Student: The target is the UPF0235 protein GEU75_07480 from the Terrabacteria group, and the binder is a nanobody. Here are the two chains we start from.
Target: MEELVSLSVRVTPRSSRDEVVGWRDDLLLVRLRAAPVEGQANEALRRLVAKKLGVAVSDVGIAGGATSRTKRLRIRGLETEAVRARLGR
Starting nanobody: EVQLVESGGGLVQAGDSLRLSCTASGRTSSILAVAWFRQAPGKEREFVSVIDWALGVGDYADSVRGRFSISADSAKNTVYLQMNSLKPEDTAVYYCAVPKSSSRYVSLNPKSFKHWGQGTQVTVSS

Modelled complex:
């Protein structure tokens, strides 16, 4: 059975760079250059997280909160420990 | 420890809606996420939805996305699953559970969950 991991993320848009800041109390903090308009931030988020994890963009889904700074991500193909470690500093 | 009780199931026709409730009691301050799973006869439990208790943000199985909505009422220690546009394929016993880990990031595998409720039957006739 393929591993699916669900996690919460807080996005700060309109930042100077795209960056996975790290974890705060199991909440992933991410900065994005993109404005929160028409899914641009969501696509930037998916690409950034996929790159950090070493998975395909299709393996990172916006599972909830698409129009909110607080979102739920779904990650396919990695165990929870790997996701935690790779997204940390 | 934590005890979870599901309610709100019933017999409905295709296209109908139901709202399930999952009420927590005991040491509820340790709950960071609550999930719904379901099990149809002869099948394994499958993930339906999960909500971050404090943030109110949820995740959904692809088969229910857009039809089901998960929410929480912290004052009542209750999580709701609003099920709209029900299909015969949604027929199952619905269970709520909490992750074994004390974290907001969770594996969606049933083995990663504990404190399963007794379940509530949902039957959708065509």
């Amino acid at each position: 059975m393929e591993e699916l991991v669900s996690l919460s993320v807080r996005v700060t848009p309109r930042s100077s760079r795209d960056e996975v800041v790290g974890w705060r109390d199991d909440l992933l903090l991410v900065r994005l250059r993109a404005a929160p308009v028409e899914g641009q931030a969501n696509e930037a988020l998916r690409r950034l997280v996929a790159k950090k994890l070493g998975v395909a963009v299709s393996d990172v889904g916006i599972a909830g909160g698409a129009t909110s700074r607080t979102k739920r991500l779904r990650i396919r193909g990695l165990e929870t420990e790997a996701v935690r470690a790779r997204l940390g500093r | 420890e934590v005890q979870l009780v599901e309610s709100g199931g019933g017999l409905v026709q295709a296209g109908d809606s139901l709202r399930l409730s999952c009420t927590a009691s005991g040491r509820t301050s340790s709950i960071l996420a609550v999930a719904w799973f379901r099990q149809a006869p002869g099948k394994e439990r499958e993930f339906v939805s999960v909500i971050d208790w404090a943030l109110g943000v949820g995740d959904y199985a692809d088969s229910v996305r857009g039809r089901f909505s998960i929410s929480a009422d912290s004052a009542k220690n209750t999580v709701y699953l609003q099920m709209n546009s029900l299909k015969p394929e949604d027929t199952a016993v619905y269970y709520c559970a909490v992750p074994k880990s004390s974290s907001r990031y969770v594996s969606l595998n049933p083995k990663s969950f504990k404190h399963w409720g007794q379940g509530t039957q949902v039957t959708v006739s065509s």
How does this design sit on the target before anything changes?

Tutor: Mostly through its second and third binding loops, CDR2 and CDR3. Both the structures and the verdicts we discuss are computed: a model predicts each interface and judges the binding from it, and nothing here is measured. Residues are numbered straight along each chain, not by an antibody scheme.

In CDR3, the binder's V106 and L108 pair backbone to backbone with the target's S6 and L4, on a strand. Y105 lies against L7, W23, D26, T80 and R84, while S107 hydrogen-bonds to E3. In CDR2, D52 reaches S8 and R72, and D59 hydrogen-bonds to S6 and forms a salt bridge with R74. L55 and V57 add packing around T70, and the framework residue R65 hydrogen-bonds to the backbone of A63.

Student: The first round changes V50, in CDR2, to aspartate. Is V50D a gain-of-affinity substitution?

Tutor: No, it is predicted to reduce affinity, so the starting design remains the best design so far. V50 makes only slight contact with the target's S6 and R72. With D50, the model no longer settles on a trustworthy placement, so no replacement contacts can be read. An acid near R72 might look attractive on charge alone, but the inference is that this spot suits a small greasy side chain better than a charged one.

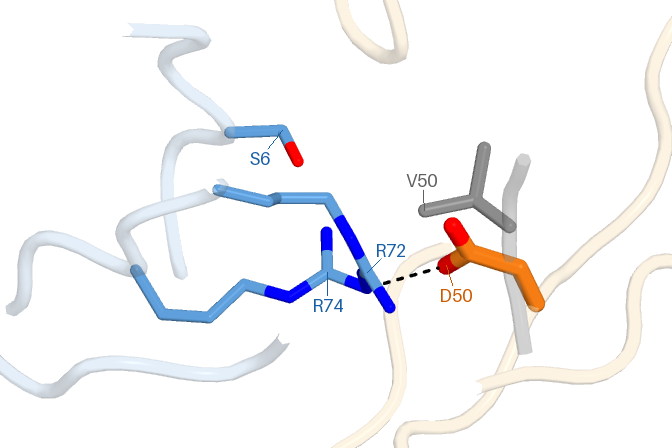
Close-up of V50D, with the old side chain in gray, the new one in orange and the target's S6, R72 and R74 in blue. Here and below, any dashes link polar atoms that lie close in one sampled model; the discussion ignores those that don't recur across predictions.

Student: Now L108, in CDR3, becomes aspartate. With respect to the target, does the L108D variant bind more tightly than the best design so far?

Tutor: No; the predicted binding is weaker, and L108 stays. That leucine pairs through its backbone with L4 and packs against L4, S6 and R74. The aspartate version has no dependable predicted pose. A likely reason is that a charged side chain is a poor replacement for a greasy one beside L4, even with R74 close by.

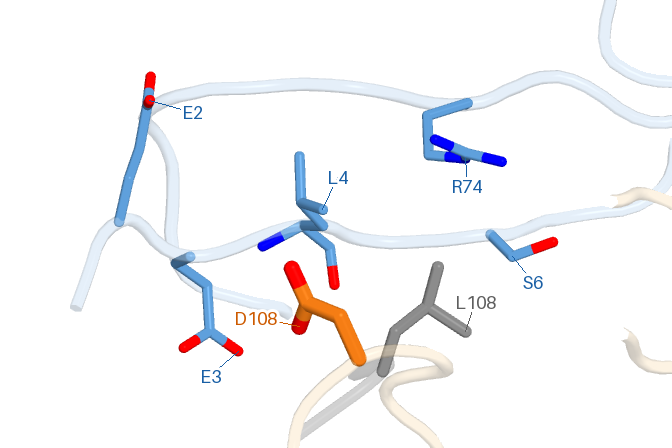
Close-up of L108D, laid onto the earlier design's pose, with the target's E2, E3, L4, S6 and R74.

Student: What if the same position stays greasy but gets bigger? Which direction does the affinity for the target move with L108F?

Tutor: Downward, by the model's prediction, so the starting design is still the one to beat. The leucine's packing on L4, S6 and R74 is what is at stake, and again the variant's placement is too uncertain to show what F108 touches. Since phenylalanine is greasy too, polarity cannot be the complaint here; its larger, aromatic side chain may simply fit less well.

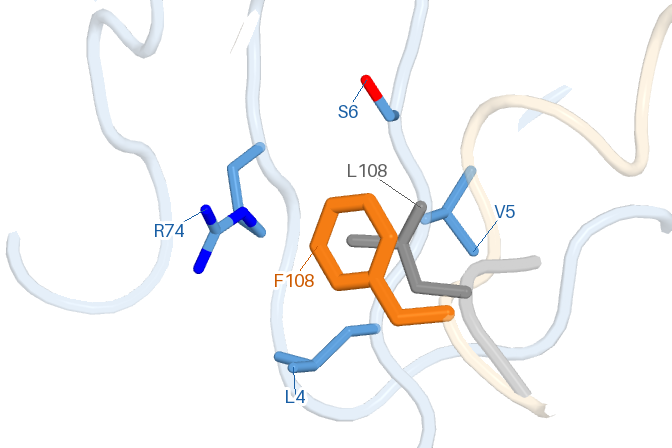
Close-up of L108F, laid onto the earlier design's pose, with the target's L4, V5, S6 and R74.

Student: This round has two changes in CDR3, S103Y/Y105N. Would this variant bind the target less well than the best design so far?

Tutor: Yes, less well, according to the prediction, and neither change is kept. Before, S103 packs on D26, and Y105 covers L7, W23, D26, T80 and R84. Afterwards the model gives no firm position for either new residue. Asparagine is smaller and more polar than tyrosine, so lost packing around W23 is a plausible cause. The two changes arrive together, though, so the blame can't be divided.

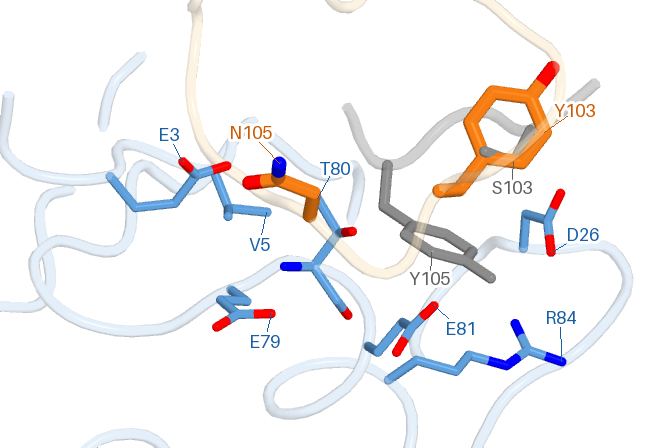
Close-up of Y105N and S103Y, laid onto the earlier design's pose, with the target's E3, V5, D26, E79, T80, E81 and R84.

Student: Another pair, one change in each loop: L55E in CDR2 and Y105F in CDR3. How would you characterise the binding outcome of L55E/Y105F?

Tutor: Improved binding, as predicted, and both changes carry forward into a new best design so far. L55 only packs on T70; E55 keeps that packing, hydrogen-bonds to T70 and forms a salt bridge with R10. F105 holds all of the tyrosine's contacts and also packs on V5 and V83. Nearby, S103 gains a hydrogen bond to D26 and R104 packs on L27, while D52 loses its salt bridge with R72. Opposite charges meeting at R10 and a greasier residue at 105 both fit the gain, but this round cannot say which matters more.

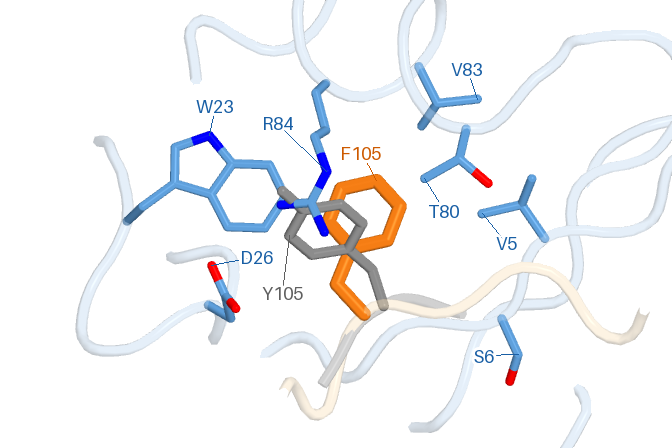
Close-up of Y105F, with the target's V5, S6, W23, D26, T80, V83 and R84.

Student: Back to CDR2, where D59 becomes proline. What is your best estimate: does D59P strengthen, weaken or preserve binding to the target?

Tutor: It weakens it, and by a large margin in this estimate, so D59 stays. In the best design so far, D59 hydrogen-bonds to S6, packs on A63 and R72, and forms a salt bridge with R74. The proline variant has no reliable modelled pose. Proline carries no charge to offer R74, which is the simplest inference for the drop.

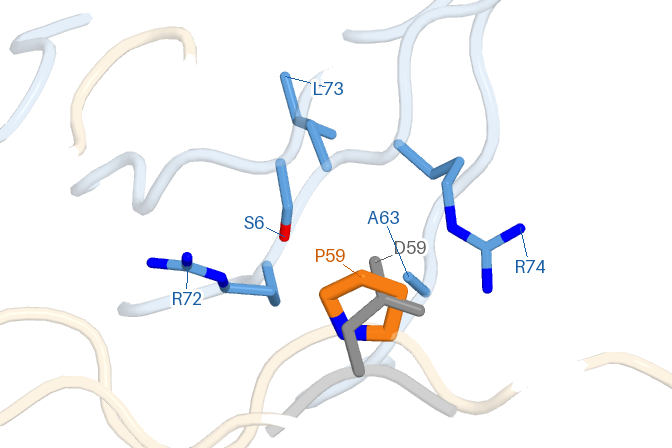
Close-up of D59P, laid onto the earlier design's pose, with the target's S6, A63, R72, L73 and R74.

Student: Proline is unusual, so valine might be a fairer test of the position. Is D59V a gain-of-affinity substitution?

Tutor: No, it is predicted to reduce affinity, again by a lot, and the aspartate is retained. Valine can pack, but it can't replace the acid's salt bridge with R74 or its hydrogen bond to S6. The model is unsure where V59 ends up, so the loss of those polar contacts is inferred rather than seen.

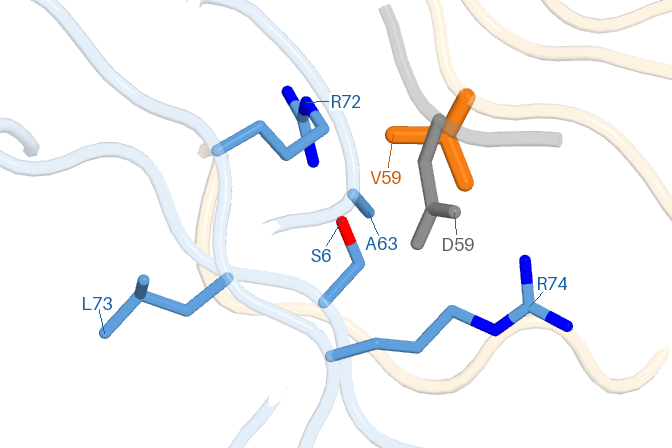
Close-up of D59V, with the target's S6, A63, R72, L73 and R74.

Student: Next is V106, in the middle of the CDR3 stretch that pairs with the target. Does the V106P variant bind more tightly than the best design so far?

Tutor: No; binding is predicted to be much weaker, and V106 remains. Its contribution is a backbone-to-backbone hydrogen bond with S6. Proline has a constrained backbone that suits strand pairing badly, so disruption of that pairing is the likely reason. No confident structure of the variant exists to confirm it.

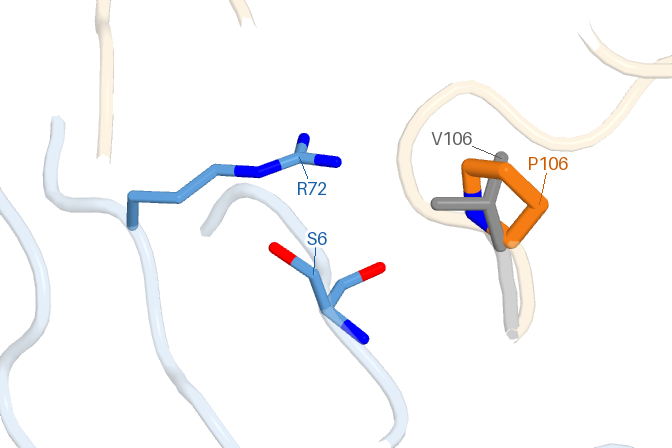
Close-up of V106P, laid onto the earlier design's pose, with the target's S6 and R72.

Student: Position 59 returns, now with a partner in CDR3: D59F/S101H. Which direction does the affinity for the target move?

Tutor: Downward, and steeply, in the model's view; neither change is adopted. S101 has no steady contact with the target to begin with, whereas D59 has its links to S6, A63, R72 and R74. Phenylalanine, like proline and valine, brings no negative charge for R74, which fits the result. Still, the histidine changes at the same time, and the pair has no settled pose.

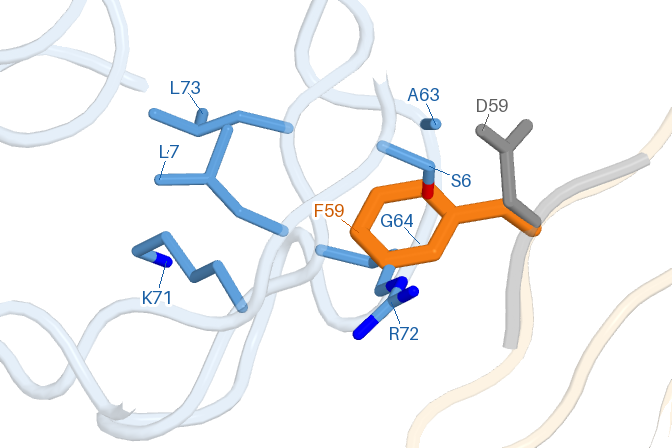
Close-up of D59F, laid onto the earlier design's pose, with the target's S6, L7, A63, G64, K71, R72 and L73.

Student: Now D52T in CDR2 comes with S107M in CDR3. Would the D52T/S107M variant bind the target less well than the best design so far?

Tutor: Yes, far less well by prediction, so D52 and S107 both stay. D52 hydrogen-bonds to S8, and S107 hydrogen-bonds to E3. Threonine is still polar but lacks the charge, while methionine gives up the serine's hydroxyl. Losing polar contacts could explain the fall, but the new interface isn't resolved with confidence, and nothing separates one change from the other.

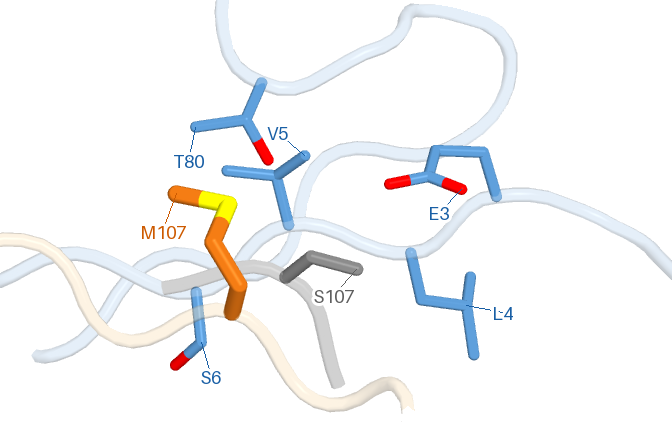
Close-up of S107M, laid onto the earlier design's pose, with the target's E3, L4, V5, S6 and T80.

Student: Here position 105 goes back to tyrosine, alongside a change at 101. How would you characterise the binding outcome of S101T/F105Y?

Tutor: Impaired binding, strongly so in the prediction, and F105 is kept. It packs on V5, L7, W23, D26, T80, V83 and R84, while S101 makes no steady contact. Tyrosine adds a polar hydroxyl to a largely greasy setting, which may be unwelcome. The threonine can't be cleared of blame, however, and the variant's pose is too uncertain to help.

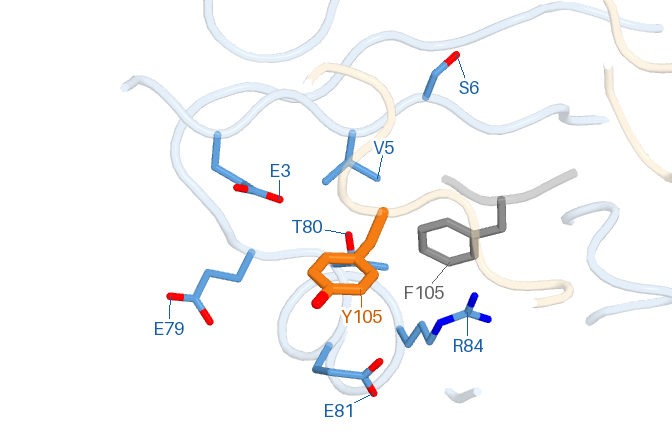
Close-up of F105Y, laid onto the earlier design's pose, with the target's E3, V5, S6, E79, T80, E81 and R84.

Student: And if position 105 loses its ring altogether? What is your best estimate: does F105L strengthen, weaken or preserve binding?

Tutor: It strengthens binding, by a large step in this estimate, and L105 joins E55 in the new best design so far. The contacts alone don't explain it: leucine still packs on L7, W23, D26 and R84, but it gives up the phenylalanine's packing on V5, T80 and V83. What can be said is that the site accepts a smaller, non-aromatic greasy side chain, perhaps because it fits more comfortably.

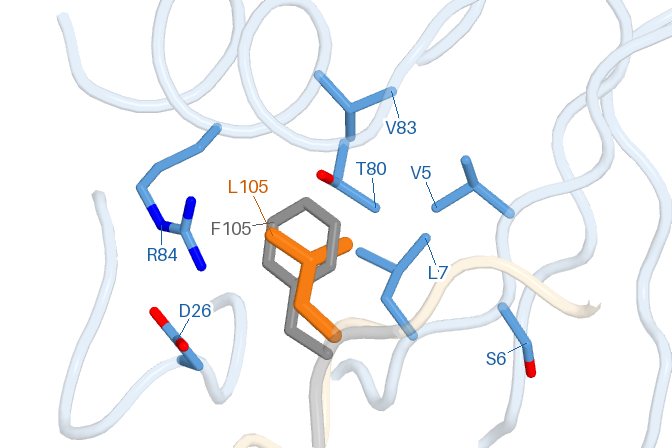
Close-up of F105L, with the target's V5, S6, L7, D26, T80, V83 and R84.

Student: CDR1 hasn't come up yet. Is A33V a gain-of-affinity substitution?

Tutor: No, it is predicted to reduce affinity, and A33 stays. The alanine has no steady target contact, and V33 only grazes R72. Elsewhere, the binder's D62 gains a salt bridge with R74, the backbone of R104 hydrogen-bonds to D26, and L105 packs on V5. Against that, D59 loses its hydrogen bond to S6, and R65 loses its own to the backbone of A63. Those losses may outweigh the gains; the bulkier valine could be shifting CDR2 slightly.

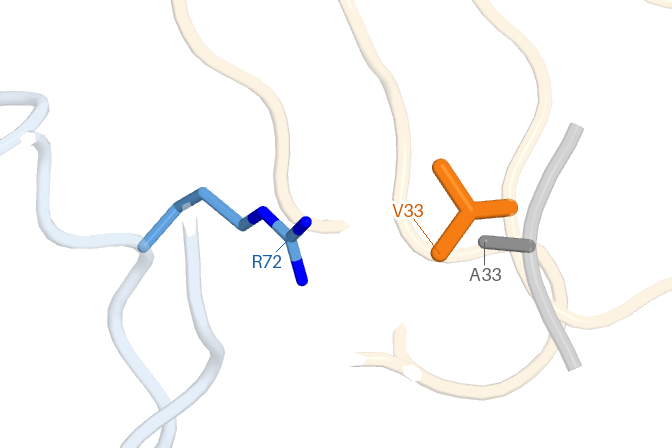
Close-up of A33V, with the target's R72.

Student: L108 has been tried as aspartate and phenylalanine. Does the L108M variant bind more tightly than the best design so far?

Tutor: No; binding is predicted to be far weaker, and the leucine holds its place. M108 keeps the backbone pairing with L4 and the packing on L4 and R74, but no longer packs on S6. D59 stops packing on R72 and R104 on L27, although D62 gains a salt bridge with R74, S103 a hydrogen bond to R84, and the backbone of R104 one to D26. Such a mixed picture doesn't account for so large a drop. At most, it suggests that a greasy side chain of similar size isn't enough.

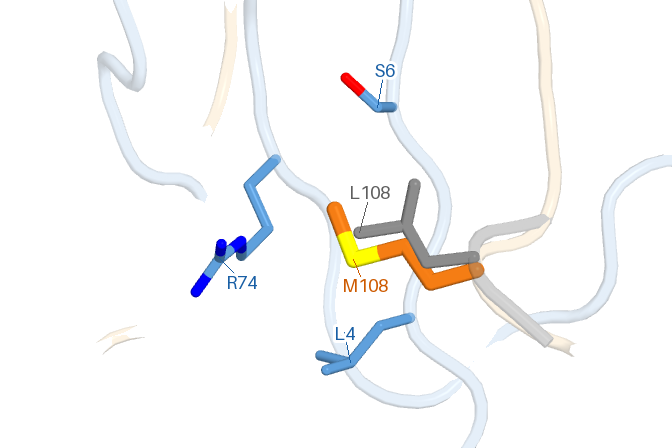
Close-up of L108M, with the target's L4, S6 and R74.

Student: Back in CDR1, L32 becomes tyrosine. Which direction does the affinity for the target move with L32Y?

Tutor: Downward, the model predicts, so L32 remains. Neither the leucine nor the tyrosine has a steady contact with the target. The surroundings even seem to gain: D52 forms a salt bridge with R72, S103 hydrogen-bonds to R84 and L105 packs on V5, while only R104's packing on L27 goes. The contacts leave this result unexplained.

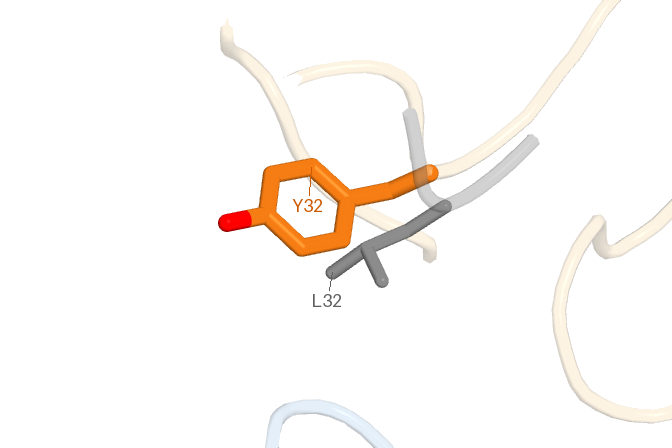
Close-up of L32Y, where no target residue is close enough to be drawn.

Student: One more greasy option at position 59: isoleucine. Would the D59I variant bind the target less well than the best design so far?

Tutor: Yes, much less well by prediction, and D59 is retained. The comparison is the same as before: an acid that bonds to S6 and R74 gives way to a side chain with no charge or polar group. The inferred cause is the same too, though I59 has no trustworthy placement.

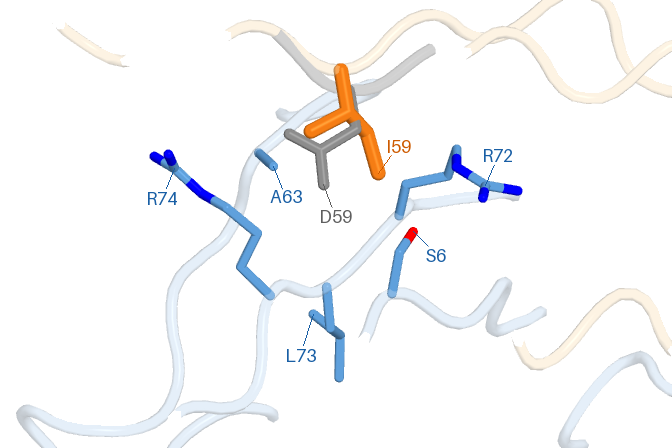
Close-up of D59I, with the target's S6, A63, R72, L73 and R74.

Student: In CDR3, S102 becomes arginine. How would you characterise the binding outcome of S102R?

Tutor: Improved binding, in the model's prediction, and R102 is added to the best design so far. S102 has no steady contact, whereas R102 forms a salt bridge with the target's D25. Its neighbour R104 also gains a salt bridge with D25, a backbone hydrogen bond to D26 and packing on S8, while S103 gives up its hydrogen bond to D26. Positive charge meeting an acidic loop is the likely reason.

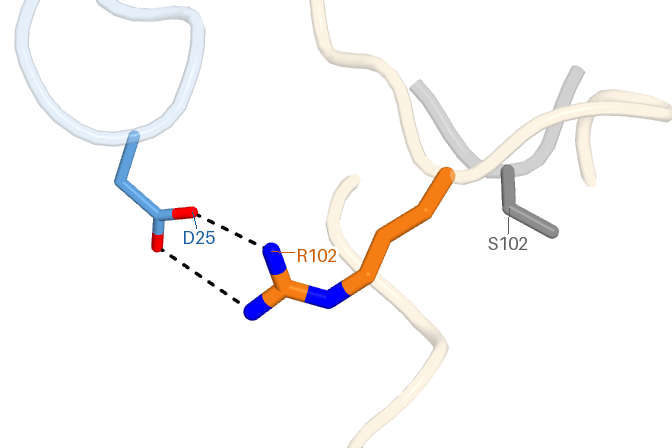
Close-up of S102R, with the target's D25.

Student: So which design comes out on top?

Tutor: This one, carrying L55E, S102R and Y105L relative to the start, and predicted to bind far better than it.
Final nanobody: EVQLVESGGGLVQAGDSLRLSCTASGRTSSILAVAWFRQAPGKEREFVSVIDWAEGVGDYADSVRGRFSISADSAKNTVYLQMNSLKPEDTAVYYCAVPKSRSRLVSLNPKSFKHWGQGTQVTVSS

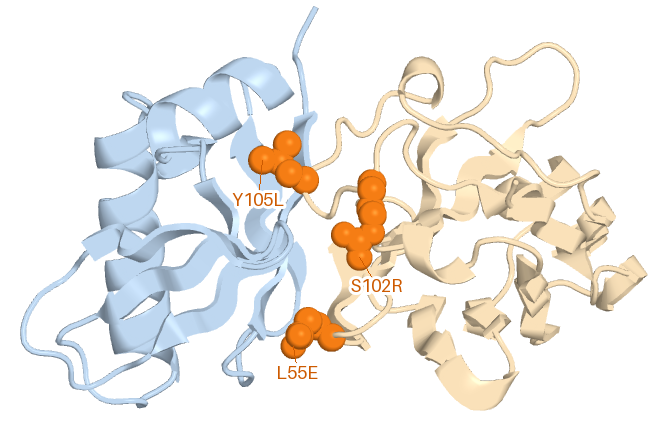
The whole final complex, with the target in pale blue, the binder in pale orange and the side chains that differ from the start as orange spheres.

Student: What does this target want from a binder, then?

Tutor: The predictions favor matching each loop to what it faces. In CDR2, position 59 calls for an acid to meet R74 and S6: proline, valine and isoleucine each fail there alone, and phenylalanine fails alongside S101H. Glutamate at 55 suits R10 and T70, though its benefit was never separated from that of Y105F. Position 50 is better left as valine than made acidic.

In CDR3, position 105 wants a greasy side chain among L7, W23 and R84, with leucine predicted best; tyrosine and asparagine look poor, but each was judged only in company. Position 108 favors leucine specifically, since aspartate, phenylalanine and methionine all lose. Position 106 should keep its backbone pairing with S6, so avoid proline. Arginine at 102 suits the acidic D25.

D52 and S107 seem worth keeping, though they were only tested together. Be careful in CDR1 as well: A33V and L32Y are both predicted to weaken binding, despite little or no direct contact with the target.